# Side-chain replacements in an antibody Fv directed at a bacterial cupin

A C-terminal arginine stood out in the largely nonpolar site on the target, a bacterial quercetin dioxygenase-like cupin family protein. Every structure and effect reported here came from computational prediction, not measurement.

Target sequence: MPVVHGSTAPVFDLPNATFTGLASPSRGAKETCVWRTHVKPGAEPDEHSFDREEVVLAISGRAVALLDGVRHEIAAGDAVVIPAGTSFGLGNPYDEPFEAVAVLPVGATARMADGTTLVPAPAR

Starting Fv: VH: QITLKESGPTLVKPTQTLTLTCTVSGFSLSKYDMNWIRQPPGKALEWLGVIEQDGDTHYNAAFMSRLTITKDNSKNQVVLTMNNMDPVDTATYYCARALHMFGFKTLNYWGQGTLVTVSS VL: DIQMTQSPSSLSASVGDRVTITCKASQDVDDKVAWYQQKPGKAPKLLIYDAEYRFTGVPDRFSGSGYGTDFTFTISSLQPEDIATYFCQQNYRYPYTFGQGTKLEIK

Folding the sequences together gives this model.
């Protein structure tokens, strides 16, 4: 299927964020995963790493990215390049929602702070 | 290191109130959902209910009238209270954490379980 | 409530055999089925989540498949340490419900 309509795309709710699954193997992509990320005001970063490079493109609002513990402020129009194996957390200490698009290769595996590994639901 | 541990084991008499405490470490209760599940001897697992990260609760309708789940985030404790216990409630009781990130709701960390025996 | 009907209820196989366990949901649950291993006196251990994905540290011989109402769990080459009871579970909607279990024994 060449077009994934965002209005009917699957939504994955988390306590402080929502993911919307766009491009993935189950939705016709063979090489690249893409999902939207909505981060609520006040969300604290949840650190994790991927075994592949991730790119996060900021669409609206502001956020803080932690890359190997180093704080980076990001705003609409910015892109974050997260090398494979880099600890990454995205937080929103501001009073407005942050919207972004995450891009990863198909098959990328997340490693959580507690050592758990998994394939993200929006990437499947 | 993530750990979950239920209090007990517990012996209660019919009609008494059961109180179980699940003590957790290695994660924040403000960021995860905590579930209670039981297993009567030789029978299937039964989901009792959940307290979500924001404190909202959902209970299995079969137990709803006598079941309360509360938590104290600062003490890392989740408490199950079940009124009017009956011998059929004899089971091993588990607390379990739901997977937090990336859209999962599976019970990925379980306590060791605690035996609750209800008899005269 | 969504009923999870698991079969067989017990199974005996030899080391090296391929073992298949099935689970049928009474309603469509998308891919929201998990599989657990439970050894006597122990808590369940998560093996498979969202029908087909192995949890951290789970050996490659364990796999799952399915979507909708029909789900399959497979051990490709049975090992002695796989003696246990296996449960499916749906987490599509509350109340979460479990299959009655399949007791697996080695011949």
């Amino acid at each position: 299927m060449p077009v994934v309509h965002g209005s009917t795309a699957p939504v994955f709710d988390l306590p402080n964020a929502t993911f919307t699954g766009l491009a993935s193997p189950s939705r016709g992509a063979k090489e690249t995963c893409v999902w939207r990320t909505h981060v609520k005001p006040g969300a604290e970063p949840d650190e994790h790493s991927f075994d592949r490079e991730e790119v996060v493109l900021a669409i609206s609002g502001r956020a803080v990215a932690l890359l190997d513990g180093v704080r980076h402020e990001i705003a609409a129009g910015d892109a974050v390049v997260i090398p494979a194996g880099t600890s990454f957390g995205l937080g929103n200490p501001y009073d407005e929602p942050f919207e972004a698009v995450a891009v990863l290769p198909v098959g990328a595996t997340a490693r959580m702070a507690d050592g758990t590994t998994l394939v993200p639901a929006p990437a499947r | 290191q993530i750990t979950l541990k239920e209090s007990g084991p517990t012996l209660v008499k019919p009609t008494q109130t059961l109180t179980l405490t699940c003590t957790v470490s290695g994660f924040s209760l403000s960021k995860y959902d905590m579930n209670w599940i039981r297993q009567p001897p030789g029978k299937a697992l039964e989901w009792l209910g959940v307290i979500e990260q924001d404190g909202d609760t959902h209970y299995n309708a079969a137990f709803m009238s006598r079941l309360t789940i509360t938590k104290d985030n600062s003490k890392n404790q989740v408490v199950l209270t079940m009124n009017n216990m009956d011998p059929v409630d004899t089971a091993t009781y588990y607390c379990a954490r739901a997977l937090h990130m990336f859209g999962f709701k599976t019970l990925n960390y379980w306590g060791q379980g605690t035996l609750v025996t209800v008899s005269s | 409530d969504i009923q999870m009907t698991q079969s067989p209820s017990s199974l005996s196989a030899s080391v090296g055999d391929r073992v298949t366990i099935t689970c049928k949901a009474s309603q469509d649950v998308d891919d929201k089925v998990a599989w657990y291993q439970q050894k006597p006196g122990k808590a369940p251990k998560l093996l498979i989540y969202d029908a087909e994905y192995r949890f951290t540290g789970v050996p490659d011989r364990f796999s799952g498949s399915g979507y909708g109402t029909d789900f399959t769990f497979t051990i490709s080459s049975l090992q002695p340490e796989d003696i246990a009871t296996y449960f499916c579970q749906q987490n599509y909607r509350y109340p979460y419900t479990f299959g009655q279990g399949t007791k697996l024994e080695i011949k």

Numbering is sequential along each chain. Binder residues are marked VH or VL, and unmarked residues belong to the target. Each variant was built on the template, the best design up to that point.

## 1. VH F102H and VL Y53K

Predicted binding of this variant was far weaker than that of the starting template. VH Phe102, in CDR-H3, had nestled among Phe19, His48, Phe50, Ala110, Met112, Leu118 and Pro120, while VL Tyr53, in CDR-L2, lay against Val119 and Arg124. The variant could not be placed reliably. A polar histidine in nonpolar surroundings and a lysine beside Arg124 were both plausible liabilities.

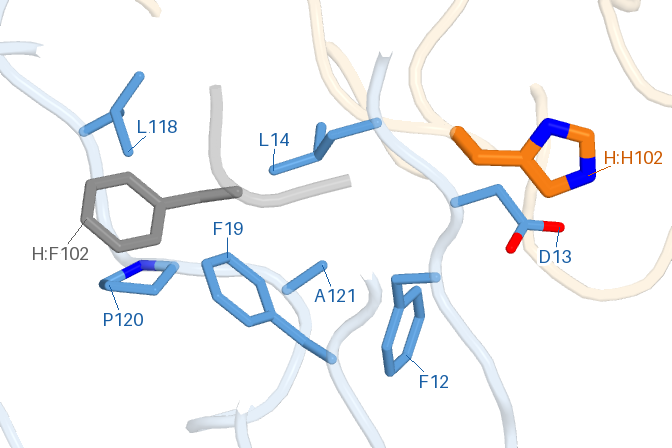
VH F102H is laid onto the template's pose near Phe19, Leu118 and Pro120, with the old side chain gray, the new one orange and target residues blue. Here and below, any dashes link polar atoms that lie close in one sampled model; the discussion ignores those that don't recur across predictions.

## 2. VH H100N and VH F104V

The prediction flagged a rise in affinity, and this variant became the template. In CDR-H3, VH His100 had rested on Pro15, whereas asparagine only grazed Leu14 and Pro15. VH Phe104 had spanned Leu118, Val119, Pro120 and Arg124, whereas valine kept just Leu118. These sparser contacts did not explain the gain.

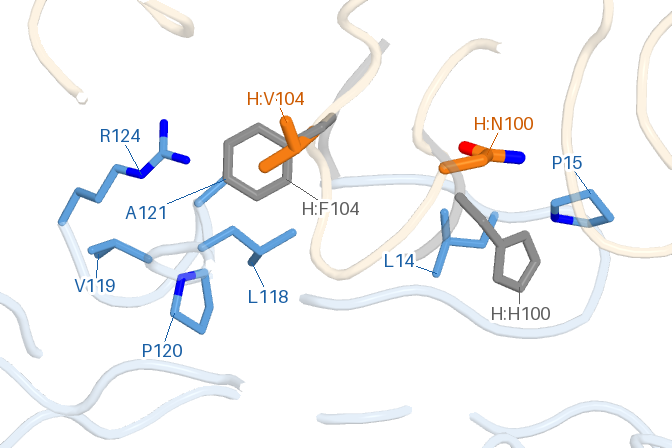
VH H100N and VH F104V are shown with Leu14, Pro15, Leu118 and Arg124.

## 3. VH L99I, VH G103A and VL Y49K

Binding was predicted to deteriorate, so the template was kept. In CDR-H3, VH Ile99 traded Leu118 for Met112 and Thr116, and VH Ala103 pressed on Phe12, which glycine had only brushed. In the framework, VL Lys49 hydrogen-bonded to the backbone of Thr117 instead of Val119. Met112 gained contact with VH Tyr32 but lost VH Phe102, possibly a poor exchange.

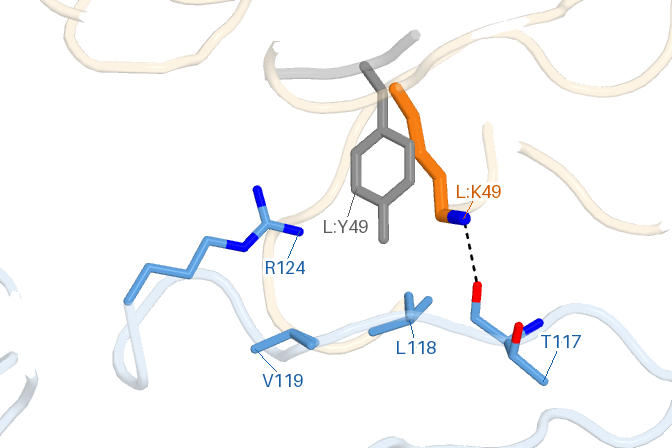
VL Y49K is shown with Thr117, Leu118, Val119 and Arg124.

## 4. VH F102P, VL D31G and VL Y53F

Modelled binding was severely impaired, and the variant was dropped. The replacements removed the buried VH Phe102 ring, a salt bridge from VL Asp31 in CDR-L1 to Arg124, and the VL Tyr53 hydroxyl. No dependable pose emerged. Proline may also have distorted the backbone through which VH Phe102 hydrogen-bonded to Ala121.

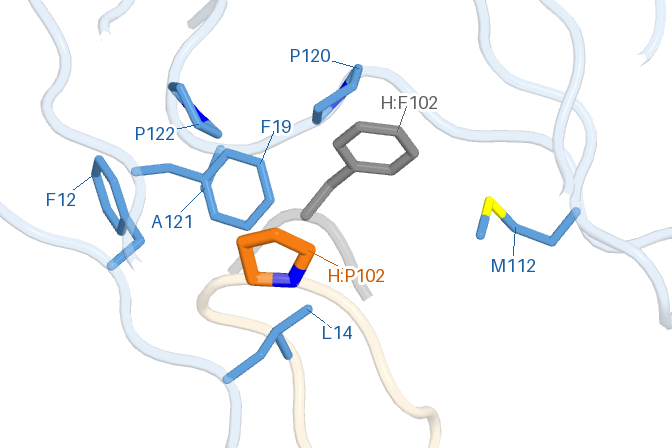
VH F102P is shown with Phe19, Met112, Pro120 and Ala121.

## 5. VH Q53Y and VH M101Y

Incorporating this pair boosted predicted affinity, and both were carried forward. VH Tyr53, in CDR-H2, lay on Pro15 as glutamine had. In CDR-H3, VH Met101 had contacted Asp46, His48 and Met112, whereas tyrosine covered Met112, Asp114, Thr116 and Leu118 and hydrogen-bonded to Asp114. A ring with a polar tip plausibly suited this mixed surface, although neither replacement was tested alone. The gain came despite loss of the VH Arg97 salt bridge to Asp114 and the VH Leu99 contact with Leu118.

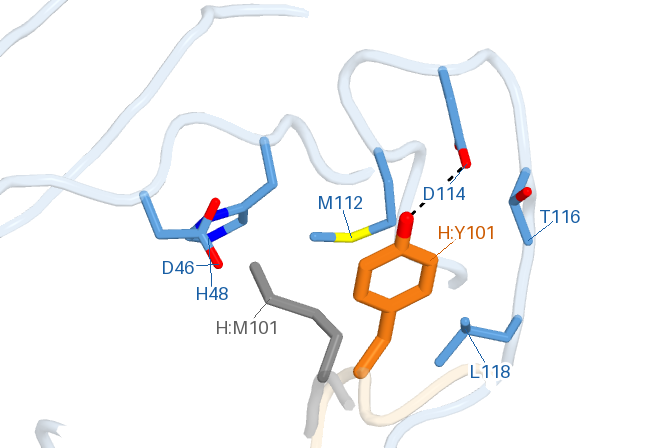
VH M101Y is shown with Asp46, Met112, Asp114, Thr116 and Leu118.

## 6. VH F102G, VH Y109D and VL Y53G

The model returned greatly impaired binding, and the template stood. VH Gly102 kept the backbone hydrogen bond to Ala121 but vacated the pocket, suggesting that this bond could not substitute for a side chain. VH Asp109, in CDR-H3, lost tyrosine's hydrogen bonds to Asp114 and Thr116, and VL Gly53 scarcely reached Arg124. VH Tyr101 also left Asp114 and Thr116, although VH Arg97 regained its salt bridge.

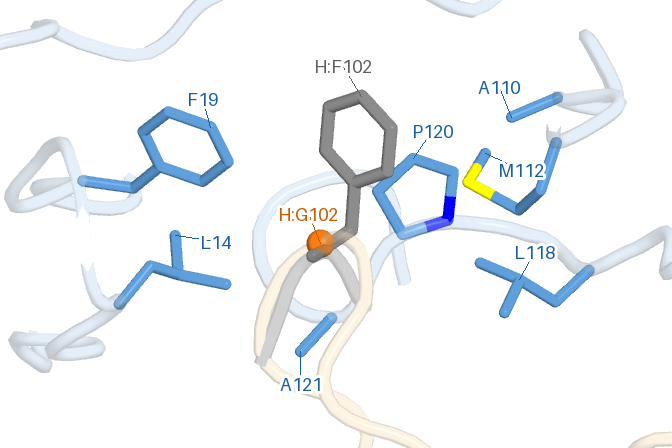
VH F102G is shown with Phe19, Ala110, Met112 and Ala121.

## 7. VH Y53E, VH F102W and VL Y49W

This variant's computed binding was much weaker than that of the template, which was retained. VH Glu53 still touched Pro15. VH Trp102 occupied the pocket and reached Pro122 but lost Ala110, Met112 and the Ala121 hydrogen bond, as if too bulky to seat properly. VL Trp49 met Arg124 but gave up the hydrogen bond to Val119, and VL Thr56 lost its bonds to Thr117.

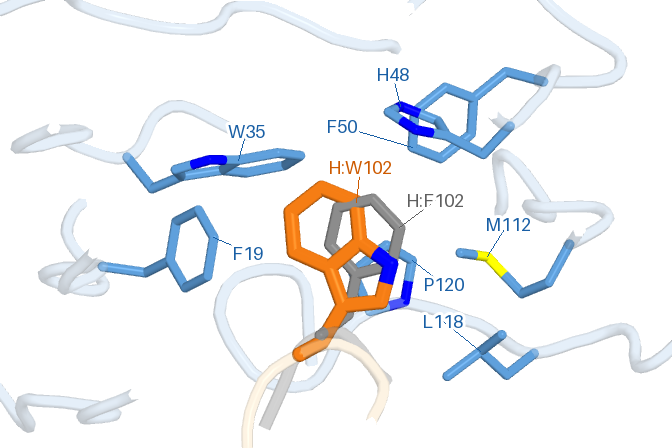
VH F102W is shown with Phe19, Trp35, His48 and Phe50.

## 8. VH F102T and VL Y49T

Predicted affinity went down, and neither replacement was kept. VH Thr102 retained only Pro120 and the Ala121 backbone bond, and was probably too small and polar for the pocket. VL Thr49 exchanged tyrosine's contacts with Leu118 and Val119 for a hydrogen bond to Arg124.

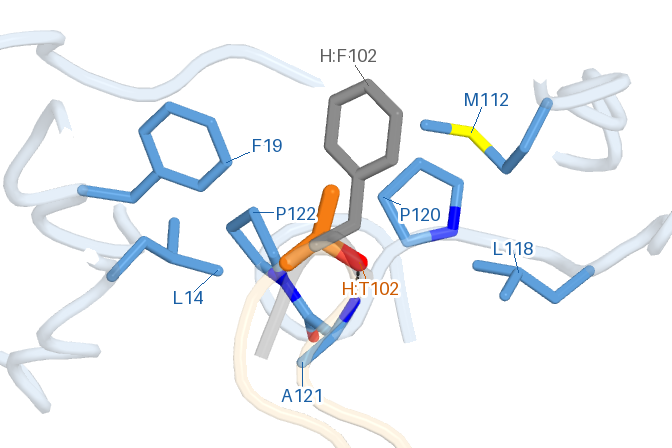
VH F102T is shown with Phe19, Leu118, Pro120 and Ala121.

## 9. VH Y32F, VH L107I and VL Y53F

Binding was predicted to improve, making this the template. VH positions 32, in CDR-H1, and 107, in CDR-H3, had no persistent target contact before or after. VL Phe53 lay against Val119 and Arg124 just as tyrosine had, so the hydroxyl appeared dispensable. The contacts left the improvement unexplained.

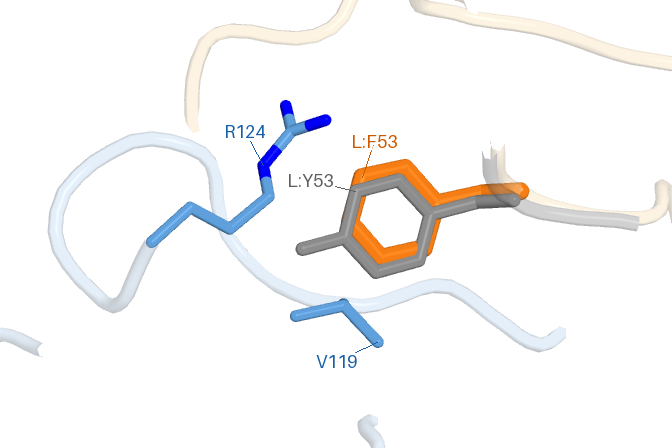
VL Y53F is shown with Val119 and Arg124.

## 10. VH M34I, VH N108D and VL V29I

Modelled binding was essentially preserved, and the template was unchanged. These positions, in CDR-H1, CDR-H3 and CDR-L1 respectively, did not steadily engage the target with either side chain. A contact gained between framework VH Ile2 and Asp114 brought no evident benefit.

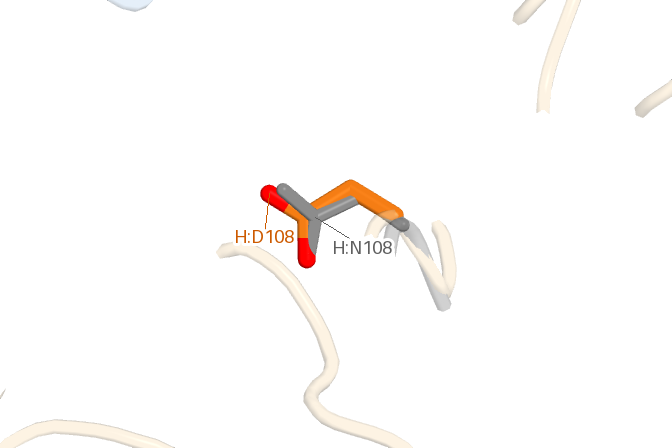
VH N108D is shown with no target residue close enough to draw.

## 11. VH N108D and VL V29I

Incorporating these replacements did not appreciably alter predicted affinity, and the template remained. Again, neither made a lasting target contact. Comparison with the preceding variant suggested that VH M34I also mattered little.

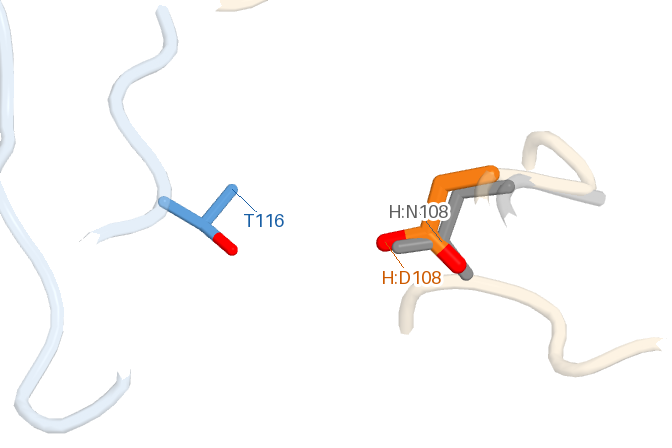
VH N108D is shown with Thr116.

## 12. VH Y53Q, VH L99P and VH V104H

The model indicated sharply impaired binding, and the variant was set aside. VH Gln53 kept Pro15, VH Pro99 lost a faint contact with Thr116, and VH His104 leaned on Leu118, which valine had by then only skimmed. Elsewhere, VH Phe102 lost Ala110, VL Thr56 lost a hydrogen bond to Thr117, and VL Tyr49 switched its bond from Val119 to Thr117. Such scattered changes suggested a reshaped CDR-H3, perhaps through proline's constrained backbone.

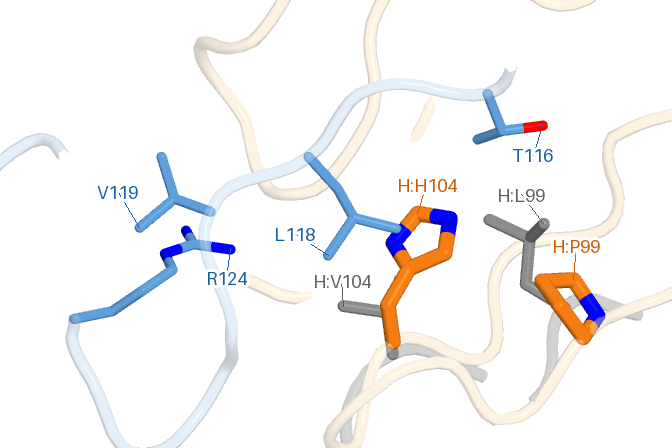
VH L99P and VH V104H are shown with Thr116, Leu118, Val119 and Arg124.

## 13. VH A98R, VH N108D and VL V33L

This variant's predicted binding was stronger than that of the template, which it replaced. None of these CDR-H3 and CDR-L1 positions steadily touched the target before or after, so the effect was presumably indirect. VH Val104 gained Ala121, VL Thr56 gained Thr116, and VL Lys32 no longer sat near the like-charged Arg124, although VL Tyr49 lost Leu118 and Val119. VH N108D had already appeared in neutral variants, which pointed toward the other replacements or the combination.

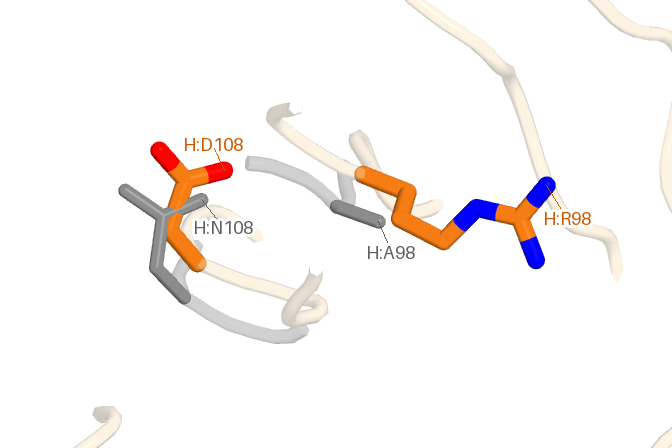
VH A98R and VH N108D are shown with no target residue near enough to draw.

## 14. VH L99N, VH G103N and VL D50A

The prediction flagged a large fall in affinity, and the template was kept. VH Asn99 brushed Leu118 rather than Thr116, while VH Asn103 contacted Phe12 and hydrogen-bonded to the Asp13 backbone. VL Ala50, in CDR-L2, still touched Arg124 but lacked aspartate's salt bridge, although VL Asp31 formed one instead. Losing that charge, the glycine's flexibility or the nonpolar leucine may have outweighed the new contacts.

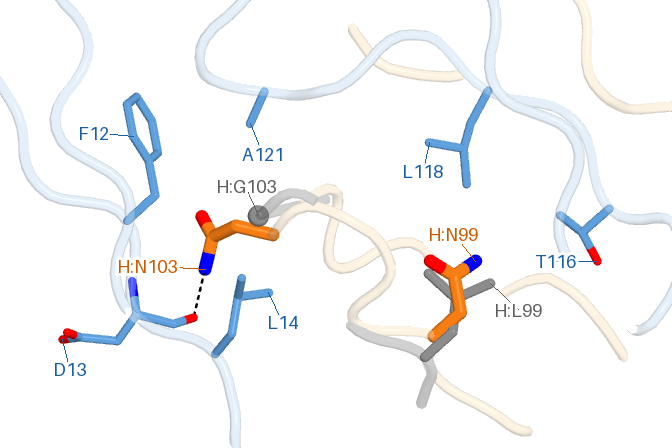
VH L99N and VH G103N are shown with Phe12, Asp13, Thr116 and Leu118.

## 15. VH Y53Q, VH Y101R and VH F102L

Binding was predicted to remain about the same, so the template stayed. VH Gln53 maintained the Pro15 contact. VH Arg101 kept Met112 and replaced tyrosine's other contacts with a salt bridge to Asp46. VH Leu102 held Phe19, His48, Pro120 and the Ala121 bond but filled less of the pocket. Leucine may have been an adequate nonpolar substitute, or the salt bridge may have offset a loss.

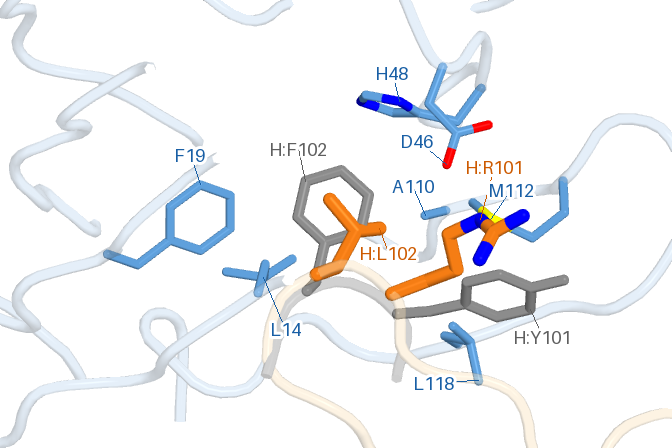
VH Y101R and VH F102L are shown with Phe19, Asp46, His48 and Met112.

## The resulting design and the target's preferences

Variant 13 was the best overall, with a confidently modelled interface and predicted binding far stronger than at the start.

Final Fv: VH: QITLKESGPTLVKPTQTLTLTCTVSGFSLSKFDMNWIRQPPGKALEWLGVIEYDGDTHYNAAFMSRLTITKDNSKNQVVLTMNNMDPVDTATYYCARRLNYFGVKTIDYWGQGTLVTVSS VL: DIQMTQSPSSLSASVGDRVTITCKASQDVDDKLAWYQQKPGKAPKLLIYDAEFRFTGVPDRFSGSGYGTDFTFTISSLQPEDIATYFCQQNYRYPYTFGQGTKLEIK

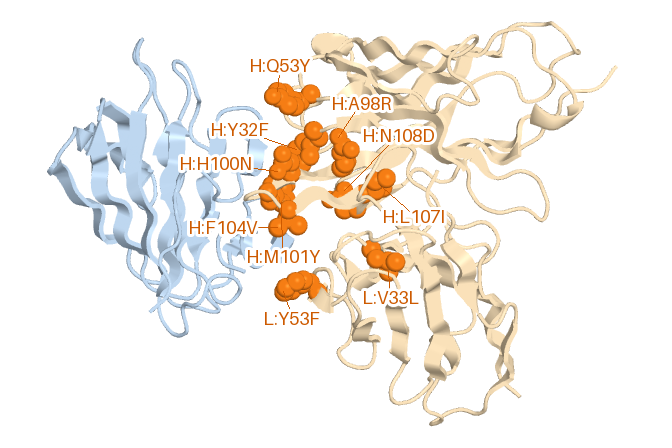
The final complex is shown with the target pale blue, the binder pale orange and side chains differing from the start as orange spheres.

The predictions favored phenylalanine at VH 102, filling the pocket around Phe19, Trp35, His48 and Phe50 while its backbone bonded to Ala121. Leucine was tolerated in one combination. Beside it, they favored a long side chain with a polar tip at VH 101, either tyrosine reaching Asp114 or, in that same combination, arginine reaching Asp46. The best design also placed VH Tyr53 on Pro15, paired VH Arg97 with Asp114, bonded VH Asn100 to the Asp13 backbone and kept small residues at VH 103 and 104. Around Arg124, the predictions favored an acid at VL 50 and an aromatic ring at VL 53, with VL Thr56 hydrogen-bonding to Thr117.

They disfavored variants with polar, tiny, oversized or proline residues at VH 102, and those that replaced VH Leu99, VH Gly103, VL Tyr49 or VL Asp50. Because replacements always came in groups, these preferences remained inferences.